Biochemist: The starting design is an antibody Fv against a DUF488 domain-containing protein.

Target: MIYTSYFAKLKELEKHNIIPISICGKTPDWYKGLQYKKLAPKYGFFMEWKKNHDNDYYIERFKVEVLDVLDATTVIKELNYLVPNVNGKDIALICYEKPSDFCHRYLVAEWLNQNGFQCEEWRRK

Starting design: VH: EVQLVQSGAEVKKPGSSVKVSCKASGGTFRSSFISWVRQAPGQGLEWMGVISVEFGRTDYAQKFQGRVTITADESTSTAYMELSSLRSEDTAVYYCARKKRGETFAYIVYWGQGTLVTVSS VL: NFMLTQPHSVSESPGKTVTISCTRSSGTIENYGVQWYQQRPGSAPTTVIYRNDKRPSGVPDRFSGSIDSSSNSASLTISGLKTEDEADYYCQSGLLWVRIIVFGGGTKLTVL

Predicted starting complex, target first:
């Protein structure tokens, strides 16, 4: 199972045996876990987005520069290689933002689902 | 103040096409997302598709994929929706609607007055 | 992808309060937001609530919106009902990536 989540939930993910993988361009200095930067936003449009605050701009650039150049099956295989002895373990693609805020992890989740890979935000049962 | 003014009512035969226009005034047309929504008599609202004017990108509801074409002309500040292979169930009022740019939530702020398209033999 | 479910009709007396529900079948409703539209007979829809709980300019403060994350639902609440509030009400949500818009089936409000 592939989830999305955010850094504030790391202890809860660990408790449920869910392996975190950062999809950020830059992680917190204290973060020592796995990273997959092919799903990170590109620096150029990220910096422009910080200036214009235009989420529609971000969504368009993320699609064209990040998702459209990737193959979802290949991405899944690469994520599985990052997690040795995955053996049916769950993973979580994580970034900074809380669930009520815009974050590229939701664009990744929608993209994975459209390509036949189930992906949803982690919610504690 | 943003206004959306649509072309007049049309009567069409089955198998033909219709092209409805939506002229925007006020606001910045280039930054607009223009959606098309229809409503059959006595029925609810049904989203057909959207165009991002600046990026030239369209997204269509699966039901209309292959039959609908949405375009925009910046020089006239006008969006168009063309629906082909018309059937009697395509009889509806067609609305253009402007999405607020810059927000992640897909919401409509302004609606056109509607264009009745009647498909009858 | 997902559906928005509304009651088919609601009715209430002038001066009273009514609440119209809108339940999202999949995906977390708070992540995608909910809009509400009012449509009077023979007229184009108008926006009464956007981004869950915000009112456009000119919409009376007796219109309010809320989210209940536990039931994955939104509500439109109209207090101090007036006969002019008699209309169809549609909720709307969407997806981020493909900019899909989904409307609820609509709720007919009758003010008796």
């Amino acid at each position: 199972m592939i989830y999305t989540s955010y850094f504030a939930k790391l202890k809860e993910l660990e408790k449920h045996n869910i392996i975190p993988i950062s999809i950020c361009g830059k992680t917190p200095d204290w973060y020592k876990g796995l990273q997959y930067k092919k799903l990170a936003p590109k620096y150029g449009f990220f910096m422009e987005w910080k200036k214009n605050h235009d989420n529609d701009y971000y969504i368009e650039r993320f699609k064209v520069e990040v998702l459209d150049v990737l193959d979802a099956t290949t991405v899944i295989k690469e994520l599985n290689y990052l997690v040795p002895n995955v053996n049916g373990k769950d993973i979580a693609l994580i970034c900074y933002e809380k669930p009520s805020d815009f974050c590229h992890r939701y664009l990744v989740a929608e993209w994975l689902n459209q390509n036949g890979f189930q992906c949803e935000e982690w919610r504690r049962k | 103040e943003v206004q959306l003014v649509q072309s007049g009512a049309e009567v069409k035969k089955p198998g033909s096409s219709v092209k409805v226009s939506c002229k925007a005034s006020g606001g910045t047309f280039r930054s607009s997302f223009i959606s098309w929504v229809r409503q059959a008599p006595g029925q609810g609202l049904e989203w057909m598709g959207v165009i991002s004017v600046e990026f030239g990108r369209t997204d269509y509801a699966q039901k209309f994929q292959g039959r609908v074409t949405i375009t925009a002309d910046e020089s006239t500040s006008t969006a168009y929706m063309e629906l082909s292979s018309l059937r009697s169930e395509d009889t509806a009022v067609y609305y253009c609607a402007r999405k607020k740019r810059g927000e992640t939530f897909a919401y409509i702020v302004y609606w056109g007055q509607g264009t009745l398209v009647t498909v009858s033999s | 992808n997902f559906m928005l479910t509304q009651p088919h009709s609601v009715s209430e007396s002038p001066g009273k309060t009514v609440t119209i529900s809108c339940t999202r079948s999949s995906g977390t409703i708070e992540n995608y937001g909910v809009q509400w539209y009012q449509q009077r007979p023979g007229s184009a829809p108008t926006t009464v609530i956007y981004r869950n709980d915000k009112r456009p300019s000119g919409v009376p403060d007796r219109f309010s919106g809320s989210i209940d994350s536990s039931s994955n639902s939104a509500s439109l609440t109209i207090s101090g009902l007036k006969t002019e509030d008699e209309a169809d009400y549609y909720c709307q949500s969407g997806l981020l990536w493909v900019r899909i818009i989904v409307f609820g089936g609509g709720t007919k409000l009758t003010v008796l």

How does it sit?

Structural biologist: All structures and outcomes here are computed, not measured. HC and LC mark the antibody's heavy and light chains, each numbered sequentially; unmarked residues are the target's. The HC faces an acidic patch of Asp54, Asp56 and Glu60. The third LC binding loop lies against helices bearing Lys63, Leu67, Leu107 and Glu110. Each mutant is compared with the template, the best design so far.

Biochemist: LC Trp97 touches Lys63, Leu67 and Glu110. What does W97L do?

Structural biologist: By the model, this mutant is far more likely to bind, and it becomes the template. Leucine keeps those contacts and the backbone hydrogen bond to Glu110, and adds Trp111. LC Asn31 gains hydrogen bonds to Pro99 and Tyr106. The smaller side chain probably settles better between the helices.

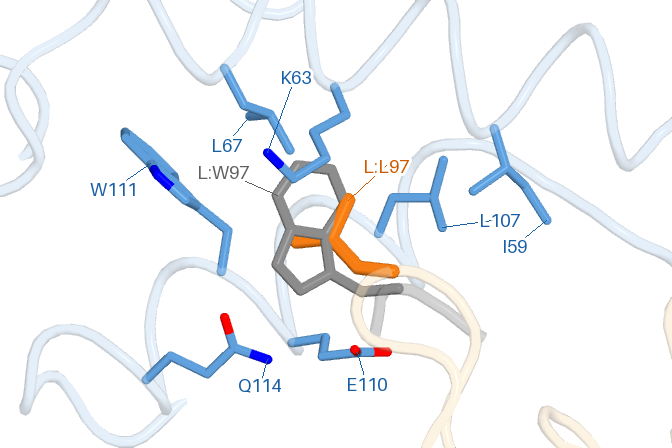
LC W97L is shown near Lys63, Leu67 and Trp111, with the old side chain gray, the new orange and target residues blue. In every panel, a dashed line is a polar contact in that particular model; the description keeps to bonds found in a majority of the models.

Biochemist: HC Phe55 rests on Glu60. What about F55Y?

Structural biologist: Predicted binding is about as likely as before, so the template stays. Tyrosine also rests on Glu60, and its hydroxyl apparently adds little.

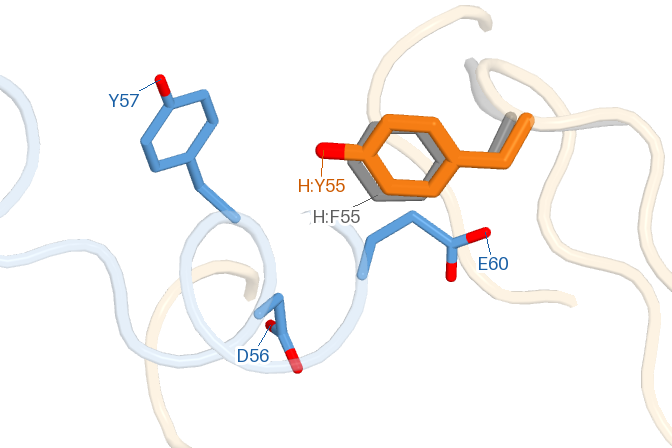
HC F55Y is shown with Asp56, Tyr57 and Glu60.

Biochemist: HC Arg57 forms a salt bridge with Glu60 beside Lys63, and LC Leu95 touches Glu110. And HC R57Y with LC L95F?

Structural biologist: That pair is less likely to bind, by the model. Phenylalanine still touches Glu110, but tyrosine only grazes Glu60. Losing that bridge may be the cost, although others form and neither mutation is tested alone.

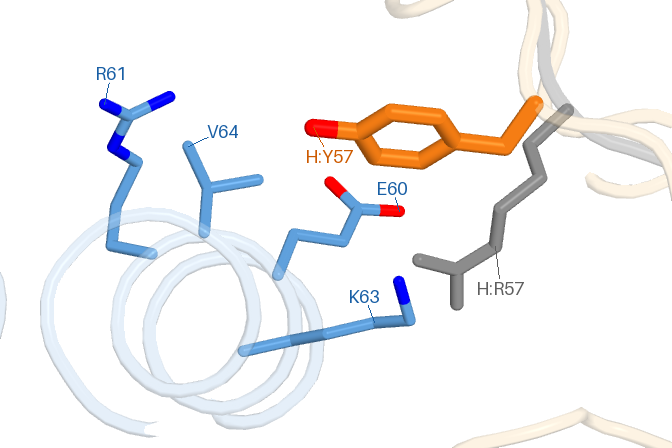
HC R57Y is shown with Glu60 and Lys63.

Biochemist: HC Arg101 pairs with Asp54 and lies against Asp56. How does R101V fare?

Structural biologist: The model makes it less likely to bind. Valine has no lasting contact, and HC Gly102 loses its backbone bond to Asp56. A short nonpolar group seems a poor match for this acidic patch.

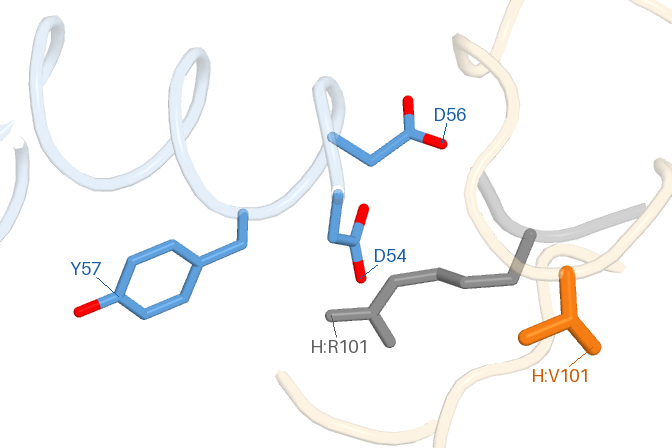
HC R101V is shown with Asp54, Asp56 and Tyr57.

Biochemist: In the template, LC Thr28 just brushes Glu121. What of T28K?

Structural biologist: Binding is predicted to be less likely. Lysine reaches Glu121 but also lies against Arg123, and its loop loses contacts with Pro99. Repulsion between the positive charges may contribute.

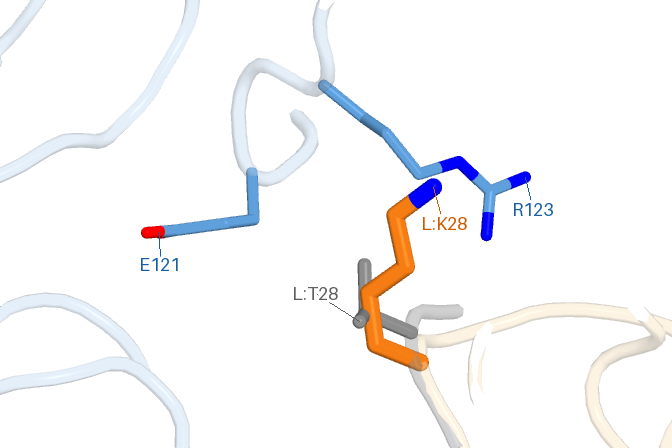
LC T28K is shown with Glu121 and Arg123.

Biochemist: Take HC R101K, at the Asp54 bridge, with LC R99T, where arginine skims Asp56 and Glu60.

Structural biologist: This mutant is less likely to bind, by the model. Neither new residue holds onto the target. Lysine keeps the charge but may lack arginine's reach, though the LC mutation could matter too.

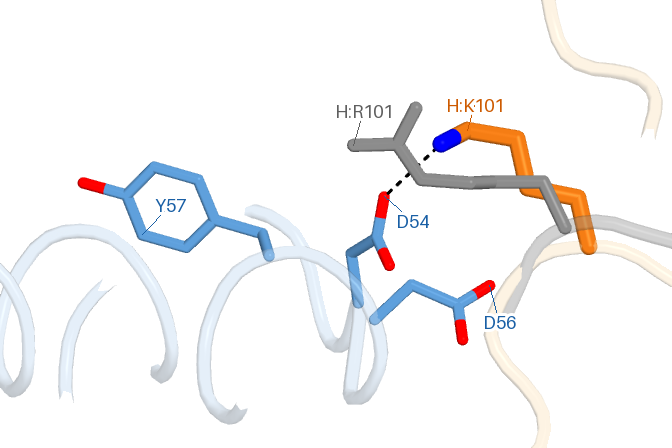
HC R101K is shown with Asp54, Asp56 and Tyr57.

Biochemist: HC Lys99 bridges to Asp56, and LC Asn31 bonds to Tyr106 and the Pro99 backbone. What about HC K99I with LC N31L?

Structural biologist: The model rates it less likely to bind. Isoleucine makes no stable contact, while leucine touches Tyr106 without either hydrogen bond. Removing a charge partner from Asp56 is a plausible cause.

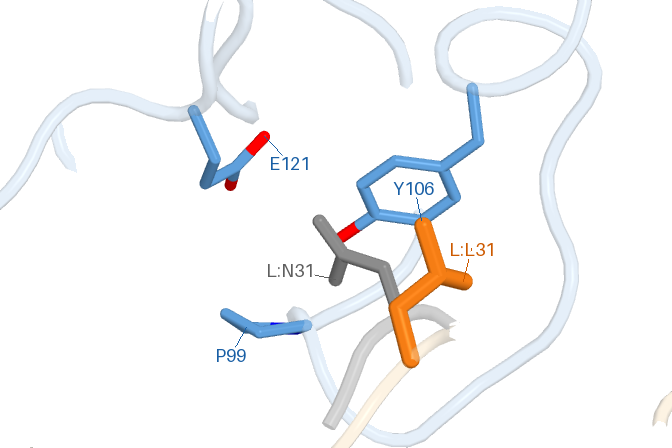
LC N31L is shown with Pro99, Tyr106 and Glu121.

Biochemist: And LC N31Y alone, at that same asparagine?

Structural biologist: By the model, it is about as likely to bind as the template, which stays. Tyrosine lies against Tyr106 without the hydrogen bonds, and LC Glu30 gains a bridge to Arg123. Those bonds therefore seem replaceable.

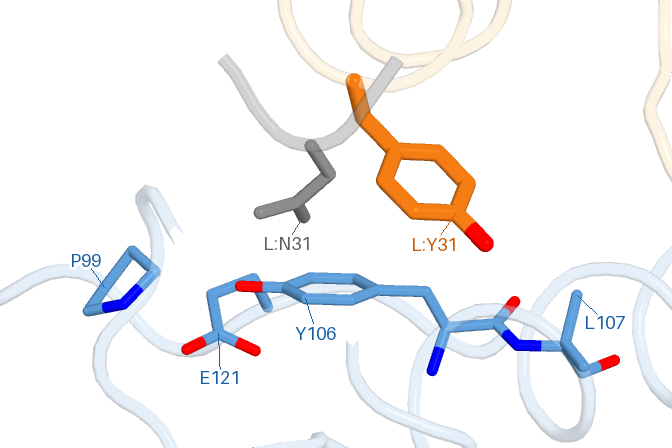
LC N31Y is shown with Pro99 and Tyr106.

Biochemist: Suppose LC N31D comes with HC R57Q, at the Glu60 bridge.

Structural biologist: Binding becomes less likely in the prediction. Aspartate keeps the bond to Tyr106 but not Pro99, and glutamine loses touch with the target. LC Arg99 picks up Glu60, yet both mutants lacking HC Arg57 fall behind, suggesting its bridge is useful.

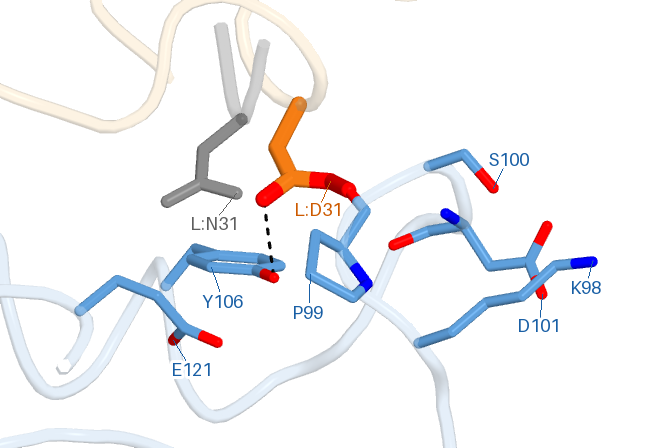
LC N31D is shown with Pro99, Asp101 and Tyr106.

Biochemist: LC Thr28 is near Glu121, and LC Leu96 touches Leu107. What do T28R and L96M do together?

Structural biologist: The modelled likelihood of binding hardly moves, so neither is kept. Arginine bridges to Glu120, perhaps offsetting its closeness to Arg123. Methionine trades Leu107 for Phe102 and Tyr106.

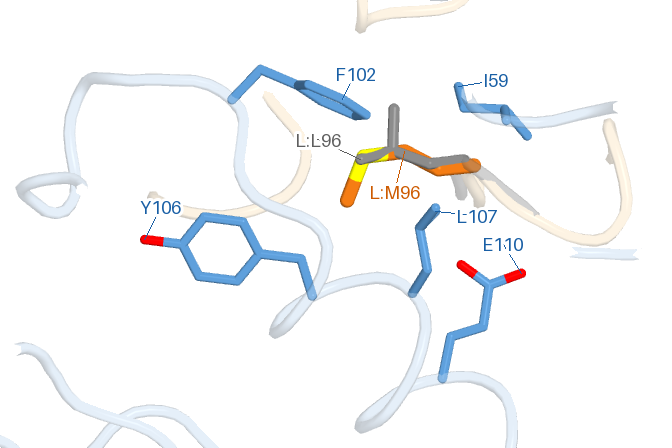
LC L96M is shown with Phe102, Tyr106 and Leu107.

Biochemist: HC Ser52 has no regular partner. How about HC S52I with LC L96Y, again replacing the leucine on Leu107?

Structural biologist: This one is more likely to bind, by the model, and both mutations enter the template. Tyrosine spans Ile59, Phe102, Tyr106 and Leu107, while isoleucine only grazes Glu60. LC Tyr32 also gains a bond to Glu110. Wider hydrophobic coverage may help, but the credit cannot be divided.

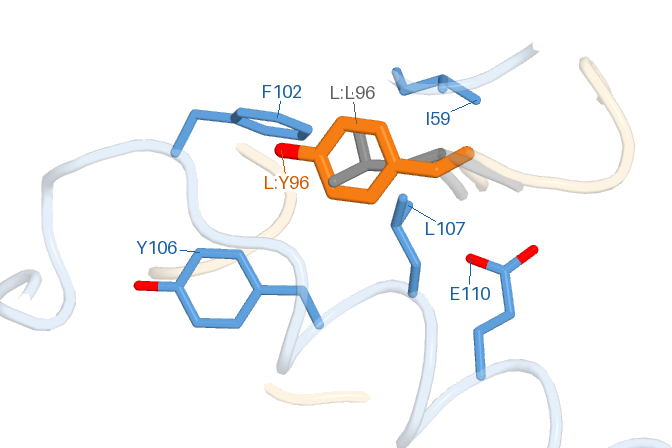
LC L96Y is shown with Ile59, Phe102, Tyr106 and Leu107.

Biochemist: HC Phe33 lies on Asp56, and HC Glu54 makes no lasting contact. What happens with F33A and E54R?

Structural biologist: The model finds the pair more likely to bind, and it becomes the template. Arginine bridges to Asp54 and leans on Tyr57, while alanine scarcely reaches Asp56. HC Lys99 also gains Asp54, as HC Arg101 lets go of both aspartates. Swapping a negative charge for a positive one probably suits this acidic surface.

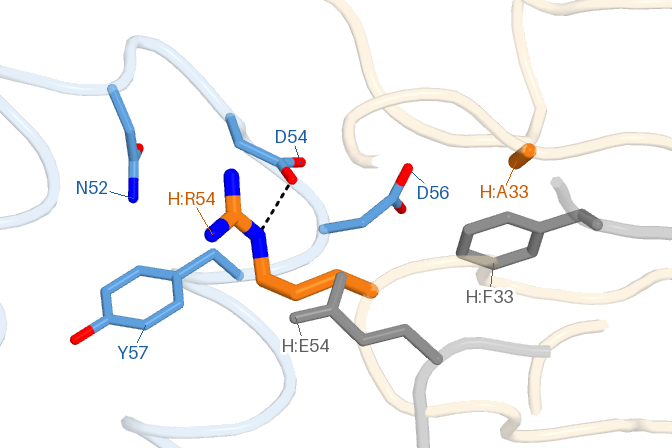
HC E54R and F33A are shown with Asp54, Asp56 and Tyr57.

Biochemist: LC Tyr96 covers the hydrophobic patch, and LC Arg99 now pairs with Glu60. And Y96V with R99Y?

Structural biologist: That mutant is far less likely to bind, by the model. Valine retains only the backbone bond to Glu110, and the new tyrosine merely skims Asp56, Ile59 and Glu60. Losing packing and a salt bridge together probably explains the drop.

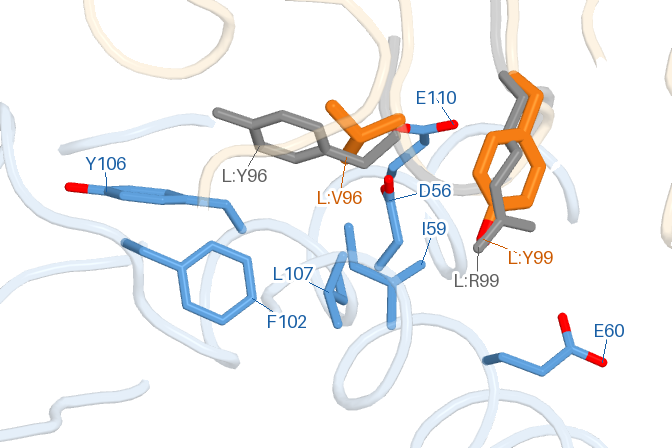
LC Y96V and R99Y are shown with Ile59, Glu60, Phe102 and Leu107.

Biochemist: HC Phe55 touches Tyr57 and Glu60. What if HC F55L accompanies LC Y96L on the hydrophobic patch?

Structural biologist: Binding is more likely, the model says, and both carry forward. HC Leu55 keeps the same partners, LC Leu96 holds Ile59 and Leu107, and LC Arg51 gains a bond to the Ser100 backbone. Neither ring appears necessary, though the contacts don't clearly explain the gain.

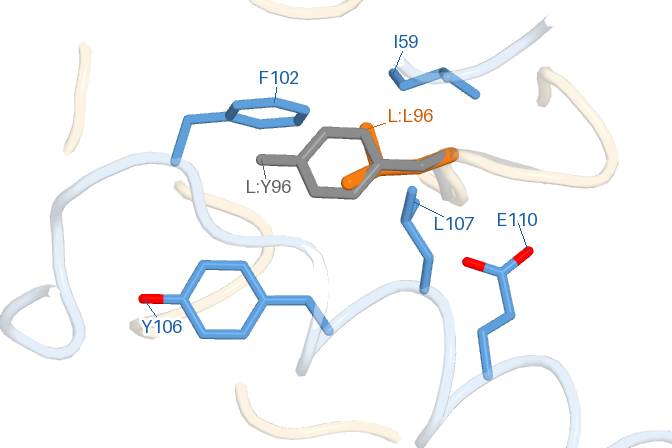
LC Y96L is shown with Ile59, Phe102, Tyr106 and Leu107.

Biochemist: HC Ile52 now sits against Asp56. What does I52K give?

Structural biologist: A mutant far less likely to bind, by the model. Lysine touches Asp56 without forming a salt bridge, and some contacts with Asp54, Pro99 and Ser100 disappear. Perhaps another positive charge is hard to accommodate among the HC's basic residues.

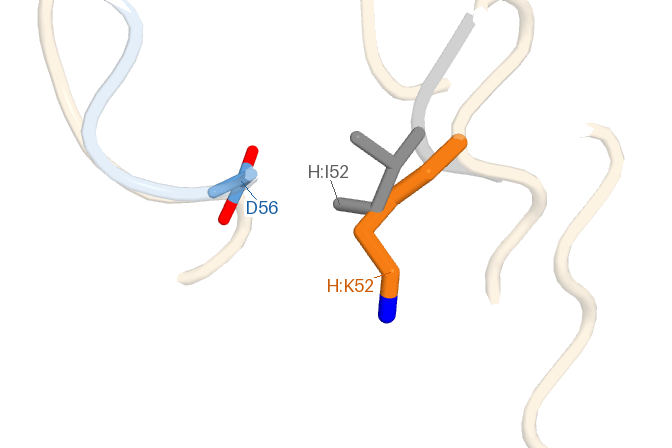
HC I52K is shown with Asp56.

Biochemist: The backbones of HC Gly102 and HC Phe105 bond to Asn55 and Asp56, respectively. What about G102T with F105W?

Structural biologist: Predicted binding is far less likely. Both bonds vanish: threonine hardly meets Asn55, and tryptophan lies on Phe102 instead of Asp56. The added bulk, or the loss of glycine's flexibility, may displace the loop.

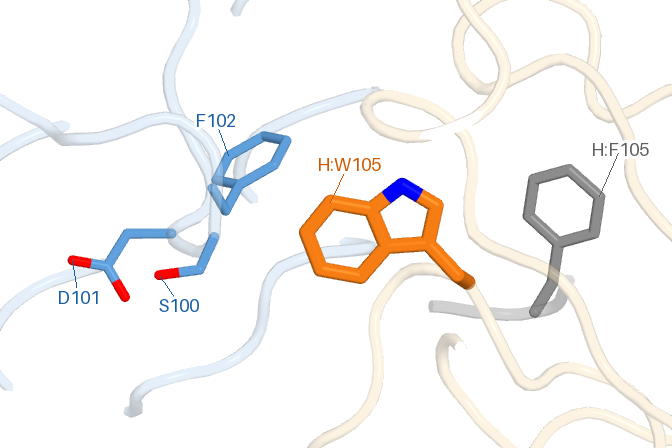
HC F105W is shown with Ser100, Asp101 and Phe102, the old binder laid onto the new pose.

Biochemist: HC Ser31 lightly touches Asp54. How does S31Y do?

Structural biologist: It is about equally likely to bind, by the model, and is not kept. Tyrosine rests on Asp54 and HC Arg54 gains a bridge to Glu48, but HC Lys99 loses its bridge to Asp54. The changes may cancel.

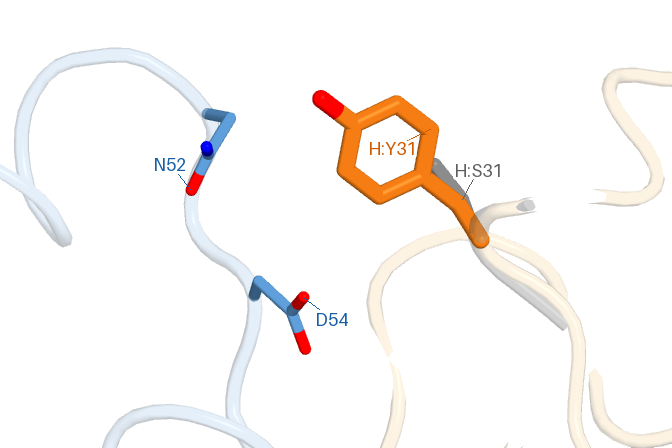
HC S31Y is shown with Asn52 and Asp54.

Biochemist: Which design comes out best overall?

Structural biologist: The one with HC F33A, S52I, E54R and F55L, plus LC W97L. By the model, it is far more likely to bind than the start, and its interface is confidently predicted.

Its sequence: VH: EVQLVQSGAEVKKPGSSVKVSCKASGGTFRSSAISWVRQAPGQGLEWMGVIIVRLGRTDYAQKFQGRVTITADESTSTAYMELSSLRSEDTAVYYCARKKRGETFAYIVYWGQGTLVTVSS VL: NFMLTQPHSVSESPGKTVTISCTRSSGTIENYGVQWYQQRPGSAPTTVIYRNDKRPSGVPDRFSGSIDSSSNSASLTISGLKTEDEADYYCQSGLLLVRIIVFGGGTKLTVL

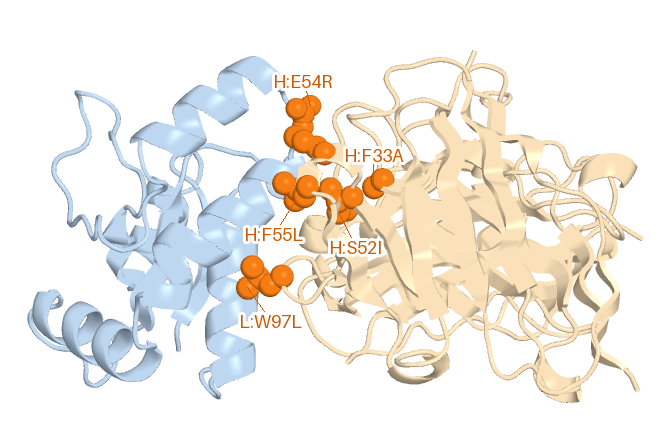
The whole complex is shown with the target pale blue, the binder pale orange and side chains differing from the start as orange spheres.

Biochemist: So what does this target want from a binder?

Structural biologist: The predictions favor positive side chains that reach the acidic patch: HC Arg54 and HC Lys99 at Asp54, the latter also at Asp56, and HC Arg57 and LC Arg99 at Glu60. Alongside them, they favor aliphatic packing from HC Ile52 and HC Leu55. Leucines at LC 96 and 97 suit the hydrophobic surface of Ile59, Leu67, Leu107 and Trp111, while their backbones bond to Glu110.

They argue against tryptophan at LC 97 and lysine at HC 52 or LC 28, so positive charge seems useful only where it finds a salt bridge. On the evidence of paired mutations, they also disfavor stripping LC 96 and 99 of their packing and charge, or enlarging HC Gly102 and HC Phe105, whose backbones hold Asn55 and Asp56.